The target, a bacterial BPSL0067 family protein: MPFVVDVSKVQLNVEGAYKNGKGNTECVVFVQQAPLVGGGSVPGTSLWKKGKYVKDAKAGEIAKGTVIATFDDNGNYPADQRHAAVYISQDDNGITVYDQWNSQKKVLQRVLRYTESTTRSVNNGNFFWVVETAATVANAMTEPEHQKMFCGPYGPSE

The starting design, a 66-residue minibinder: SAADEKMAKILQEILQIVRKALGDRQESMRRNPRASADAREFAAEEDEGDEQTIQMLEAEIERLAQ

The site has a largely nonpolar side, where target L47, T136, V137, M149 and F150 meet hydrophobic residues from the binder's two helices. Its polar side includes target K22, T45, S46, R82 and Y154, which face acidic residues on binder helix 2. All structures and effects described here are computed rather than measured, with each outcome drawn from a comparison of predicted interfaces. Every candidate carries edits to the binder and is compared with the parent sequence, the best design up to that point.

The first candidate, E46R, replaces a helix 2 glutamate that hydrogen-bonds to target T45 and forms a salt bridge with target R82. It ranks worse. In a different pose, the arginine reaches target T45, S46 and the Y77 backbone. Reversing the charge beside R82 probably disfavors the original arrangement.

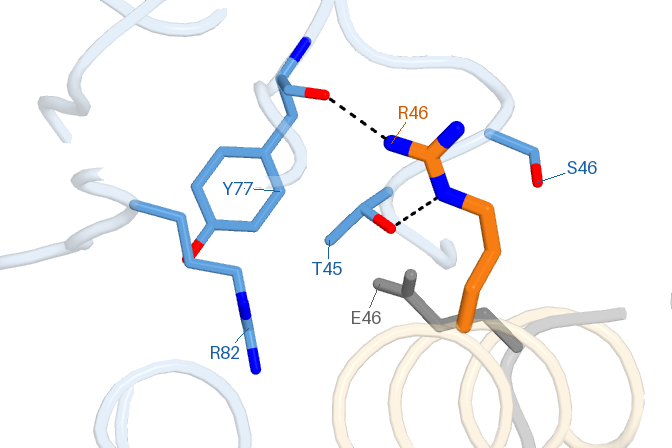
E46R with target T45, S46, Y77 and R82, showing the old side chain in gray, the new one in orange and target residues in blue. Throughout, dashed lines are the polar contacts of just the one model drawn; the text follows the consensus of the predictions, so the two can differ.

E13F changes a helix 1 glutamate that only grazes target T136. The edit is predicted to be neutral. The ring rests against T136, but this added contact apparently contributes little.

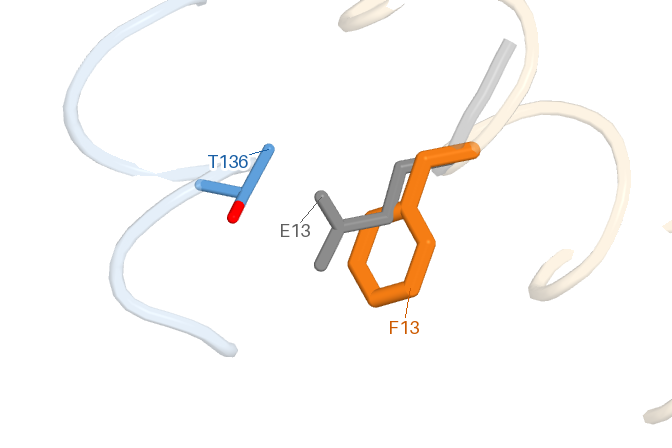
E13F with target T136.

A21V enlarges a helix 1 alanine lying against target S46. This candidate ranks worse. Valine keeps that contact, but binder R25 replaces binder E46 as the partner of target T45, and binder E45 loses its hydrogen bond to target Y154. The branched side chain may disturb the neighboring polar network.

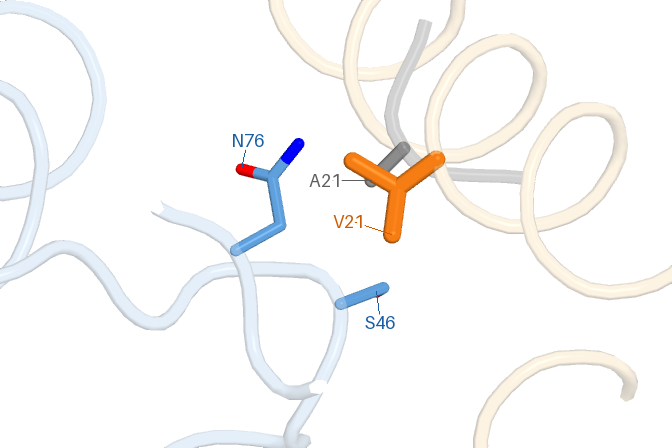
A21V with target S46 and N76.

R25K and D50K are introduced together. The helix 1 arginine lightly contacts target S46, A79 and R82, while the helix 2 aspartate hydrogen-bonds to S46. The pair is predicted to be strongly deleterious, and the binder cannot be placed reliably. Charge reversal at position 50 is a plausible cause, although neither edit is isolated.

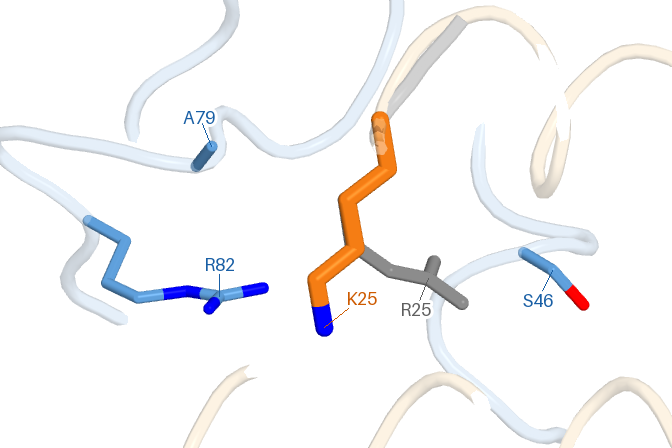
R25K laid onto the parent pose, with target S46, A79 and R82.

R25W alone replaces the same arginine, at the fringe of target S46, A79 and R82. It ranks worse. The indole lies against A79 and R82, but binder E45 and T53 lose their hydrogen bonds to the target, suggesting that its bulk is accommodated at the expense of helix 2.

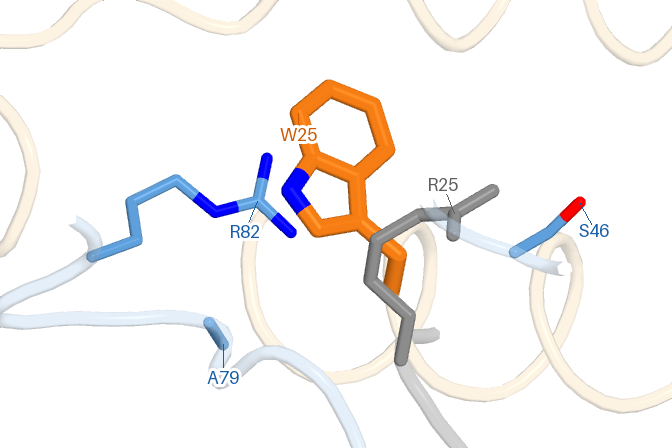
R25W with target S46, A79 and R82.

E62R reverses a charge late in helix 2, where the glutamate has no persistent target partner. The ranking is essentially unchanged. Arginine also finds no partner, which probably explains the tolerance, although binder I14 loses contact with target T136.

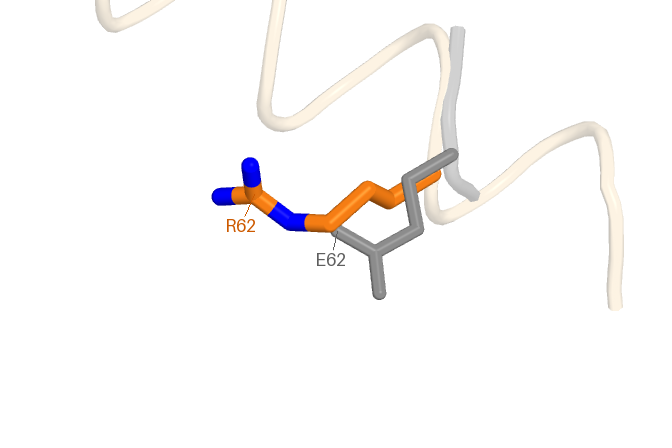
E62R, with no target residue close enough to be drawn.

L11S replaces a helix 1 leucine in marginal contact with target A140, H146 and F150. The candidate ranks far worse. Serine hydrogen-bonds to H146, but the pose shifts and binder E45 and E46 lose hydrogen bonds to the target. Leucine may help seat the helices despite making little direct contact.

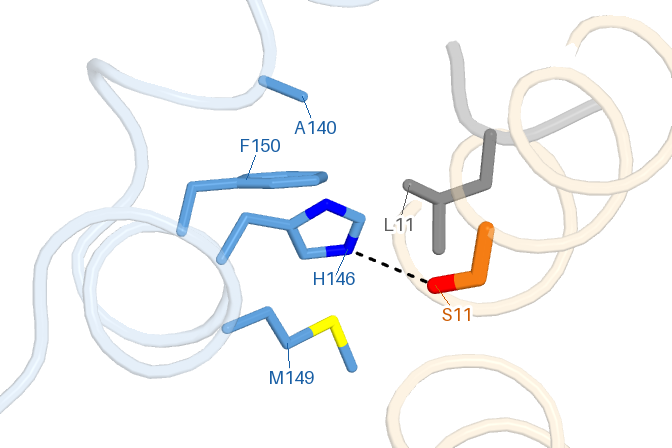
L11S with target A140, H146, M149 and F150.

A43S adds a hydroxyl to a helix 2 alanine that just reaches target R82. It is predicted to be deleterious. Serine contacts target V28 and hydrogen-bonds through its backbone to R82, while binder F42 leaves target E26 and binder E45 loses its hydrogen bond to target Y154. These losses may outweigh the gains.

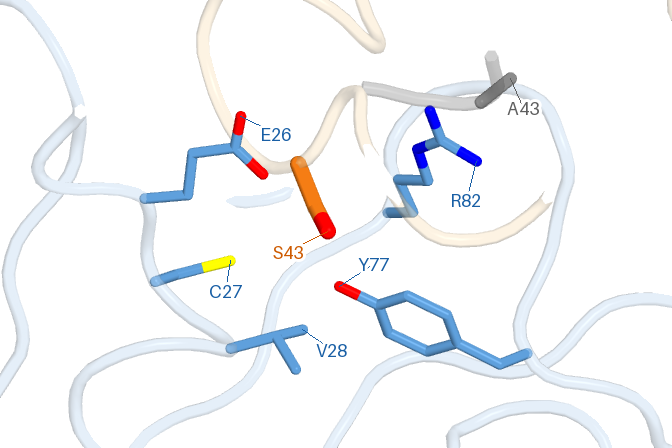
A43S with target E26, C27, V28, Y77 and R82, the parent binder laid onto the new pose.

L11M returns to the leucine bordering target A140, H146 and F150, and ranks worse. Methionine contacts target H146 and M149, but binder M7, F42 and T53 lose interactions. Together with L11S, this suggests that both the shape and the hydrophobicity of leucine matter.

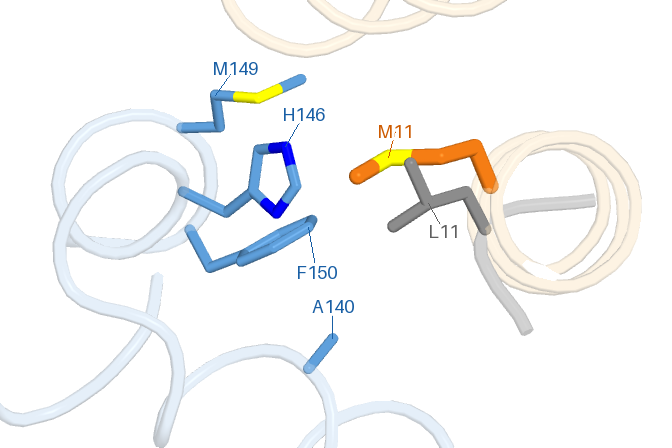
L11M with target A140, H146, M149 and F150.

The next candidate combines E13L and E60V. Binder E13 skims target T136, whereas E60 on helix 2 hydrogen-bonds to target H146 and lies against it and target M149. The combination ranks far worse and yields no dependable pose. Because position 13 tolerates phenylalanine, E60V is the likelier cause, but it is not tested alone.

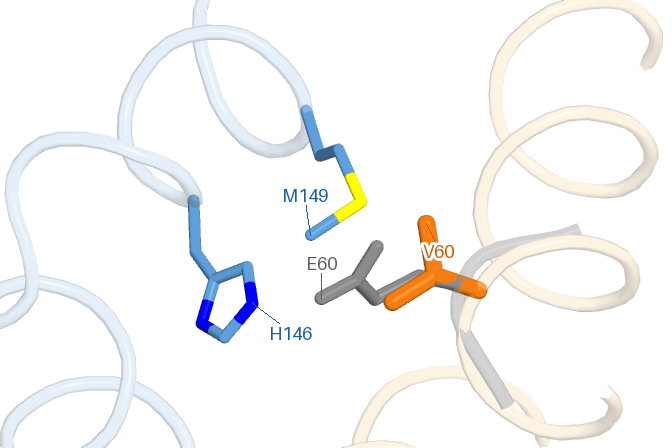
E60V laid onto the parent pose, with target H146 and M149.

F42N and G49W both alter helix 2, where the phenylalanine rests on target E26 and the glycine has no lasting contact. The pair is predicted to be beneficial and becomes the parent sequence. Asparagine hydrogen-bonds to target R82 and Y154. Tryptophan covers target C151, G152 and P153 and hydrogen-bonds to the C151 backbone. This comparison alone cannot assign the gain to either edit.

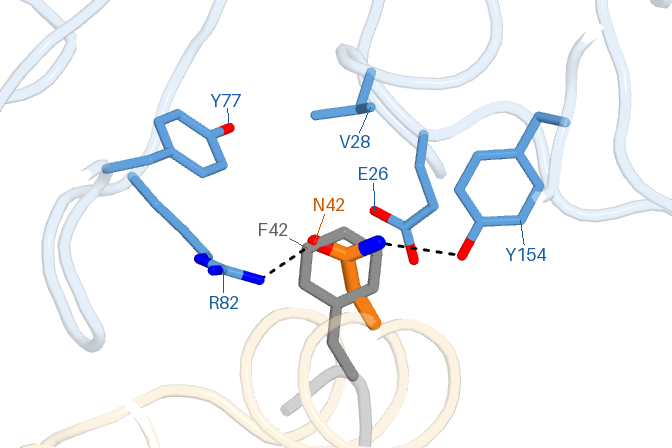
F42N with target E26, V28, Y77, R82 and Y154.

I14F is paired with R34K. The helix 1 isoleucine sits against target T136, V137 and F150, and the loop arginine brushes target D80. This candidate ranks far worse. Phenylalanine contacts target L47, M149 and F150, lysine has no stable partner, and binder V18 and L57 lose nonpolar contacts. Crowding by the ring is plausible, though R34K may contribute.

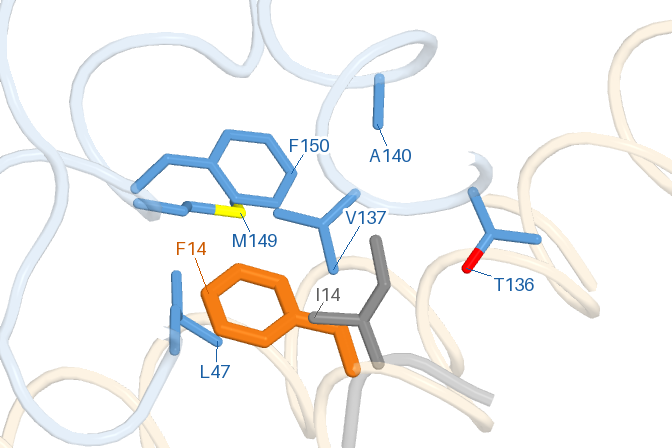
I14F with target L47, T136, V137, A140, M149 and F150.

D24V removes a helix 1 aspartate that hydrogen-bonds to target N76. The predicted effect is neutral. Valine scarcely reaches N76, so the bond is either dispensable or offset by new contacts, such as that of binder D38 with target N102.

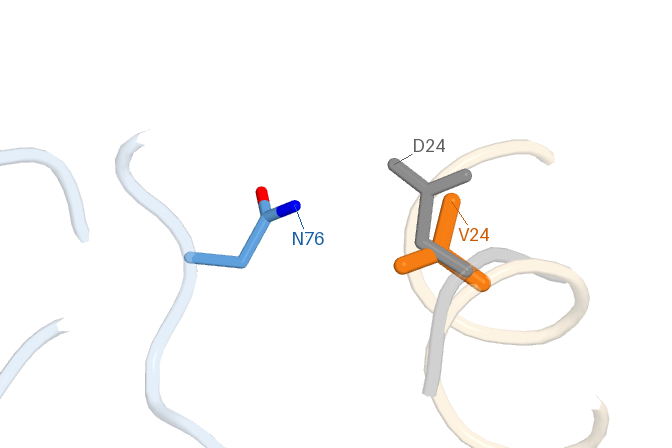
D24V with target N76.

N42F restores the starting phenylalanine in place of the asparagine bonded to target R82 and Y154. It ranks better and is carried forward. The ring lies against target N24 and E26, where surface coverage appears more useful than those hydrogen bonds. The parent sequence now differs from the start only by G49W, which credits the earlier gain to tryptophan.

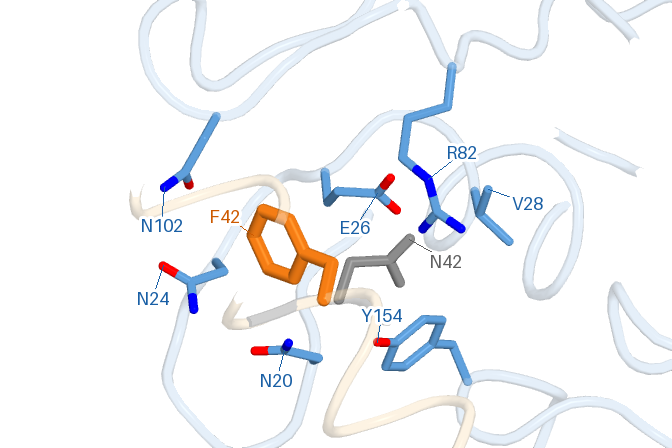
N42F with target N20, N24, E26, V28, R82, N102 and Y154.

V18I and T53E change a helix 1 valine resting on target L47 and a helix 2 threonine now at the edge of target M149. Together they are predicted to be neutral. Isoleucine retains L47, while glutamate makes only glancing contacts. Gains by binder I17 and E45 may balance the loss of the hydrogen bond from binder W49 to target C151.

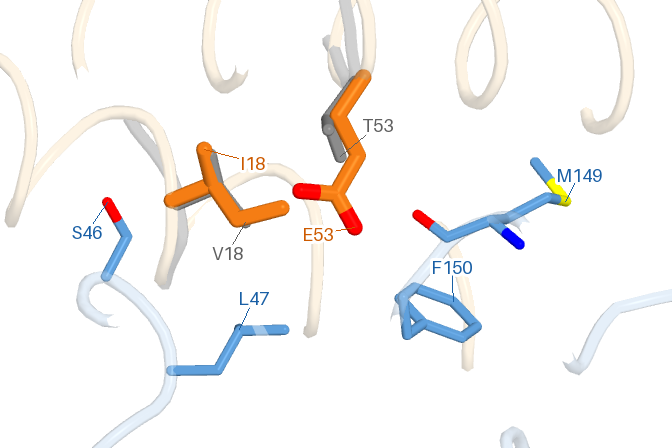
V18I and T53E with target S46, L47, M149 and F150.

I14V shortens the isoleucine facing target T136, V137 and F150. The candidate ranks level with the parent sequence. Valine keeps the same partners, suggesting that a compact branched side chain suffices here.

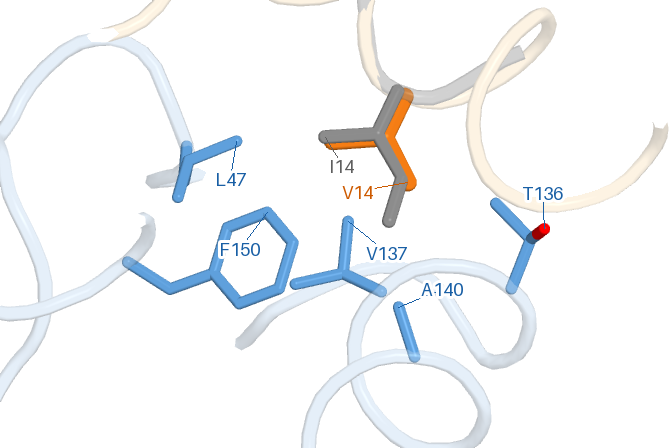
I14V with target L47, T136, V137, A140 and F150.

W49M replaces the tryptophan spanning target C151, G152 and P153. The edit is predicted to be deleterious. Methionine retains G152 and P153 but loses both packing and hydrogen bonding with C151, probably because it lacks the broad face and NH donor of the indole.

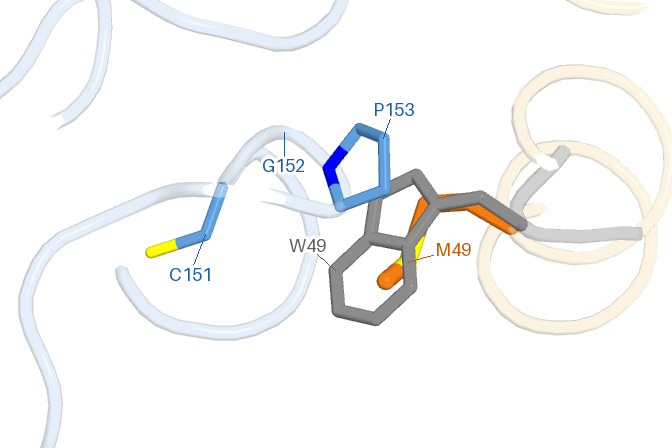
W49M with target C151, G152 and P153.

T53P replaces the helix 2 threonine that lightly touches target M149. It ranks far worse. Proline makes similarly slight contact, but the pose shifts and binder E41 loses its salt bridge to target K22. Lacking a backbone NH, proline likely distorts the helix.

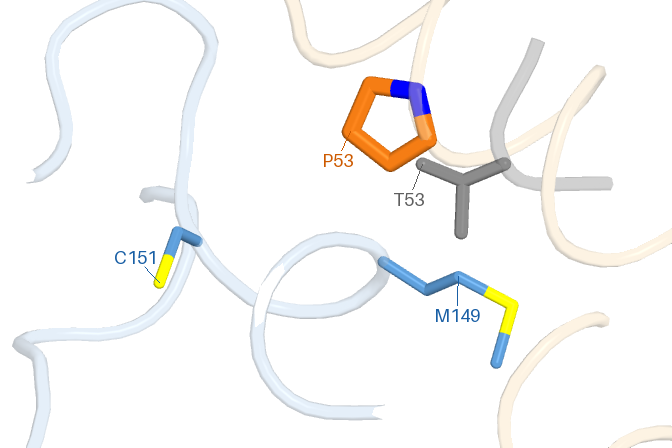
T53P with target M149 and C151.

E45N changes a helix 2 glutamate that forms a salt bridge with target K22 and both contacts and hydrogen-bonds to target Y154. It ranks better and becomes the parent sequence. Asparagine gives up the salt bridge, keeps the Y154 interactions and adds contact with target P153, while binder R25 gains a hydrogen bond to target S46. The shorter, neutral amide may fit this target loop more closely.

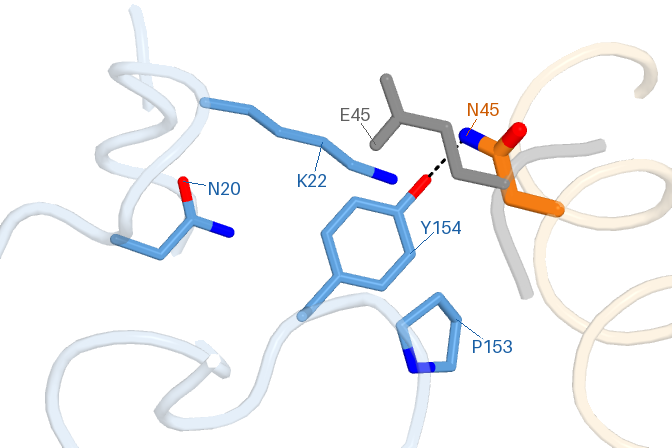
E45N with target N20, K22, P153 and Y154.

The best design overall carries E45N and G49W, ranks far better than the start and has a confidently predicted interface: SAADEKMAKILQEILQIVRKALGDRQESMRRNPRASADAREFAANEDEWDEQTIQMLEAEIERLAQ

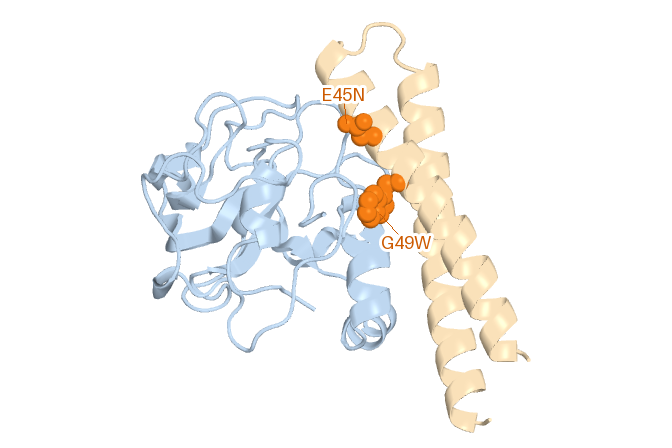
The final complex, with the target in pale blue, the binder in pale orange and the side chains that differ from the start as orange spheres.

The predictions favor a binder whose helix 2 closely follows the target from M149 to Y154. Tryptophan at binder position 49 covers target C151 to P153 and donates a hydrogen bond to the target backbone, at M149 in the final model. Asparagine is preferred to glutamate at 45, and phenylalanine to asparagine at 42, where the ring finally lies against target Y77, A79, R82 and Y154. Acidic binder residues E46 and D50 engage the hydroxyl-bearing target pair T45 and S46.

On the nonpolar side, binder I10, I14, I17, M56 and L57 supply the packing. The predictions favor isoleucine or valine at 14, leucine at 11 and alanine at 21 and 43, while positions 13, 24 and 62 tolerate the single edits tried. They disfavor a positive charge at 46, tryptophan at 25 and proline within helix 2. On the weaker evidence of paired edits, they also disfavor lysine at 50, phenylalanine at 14 and valine at 60.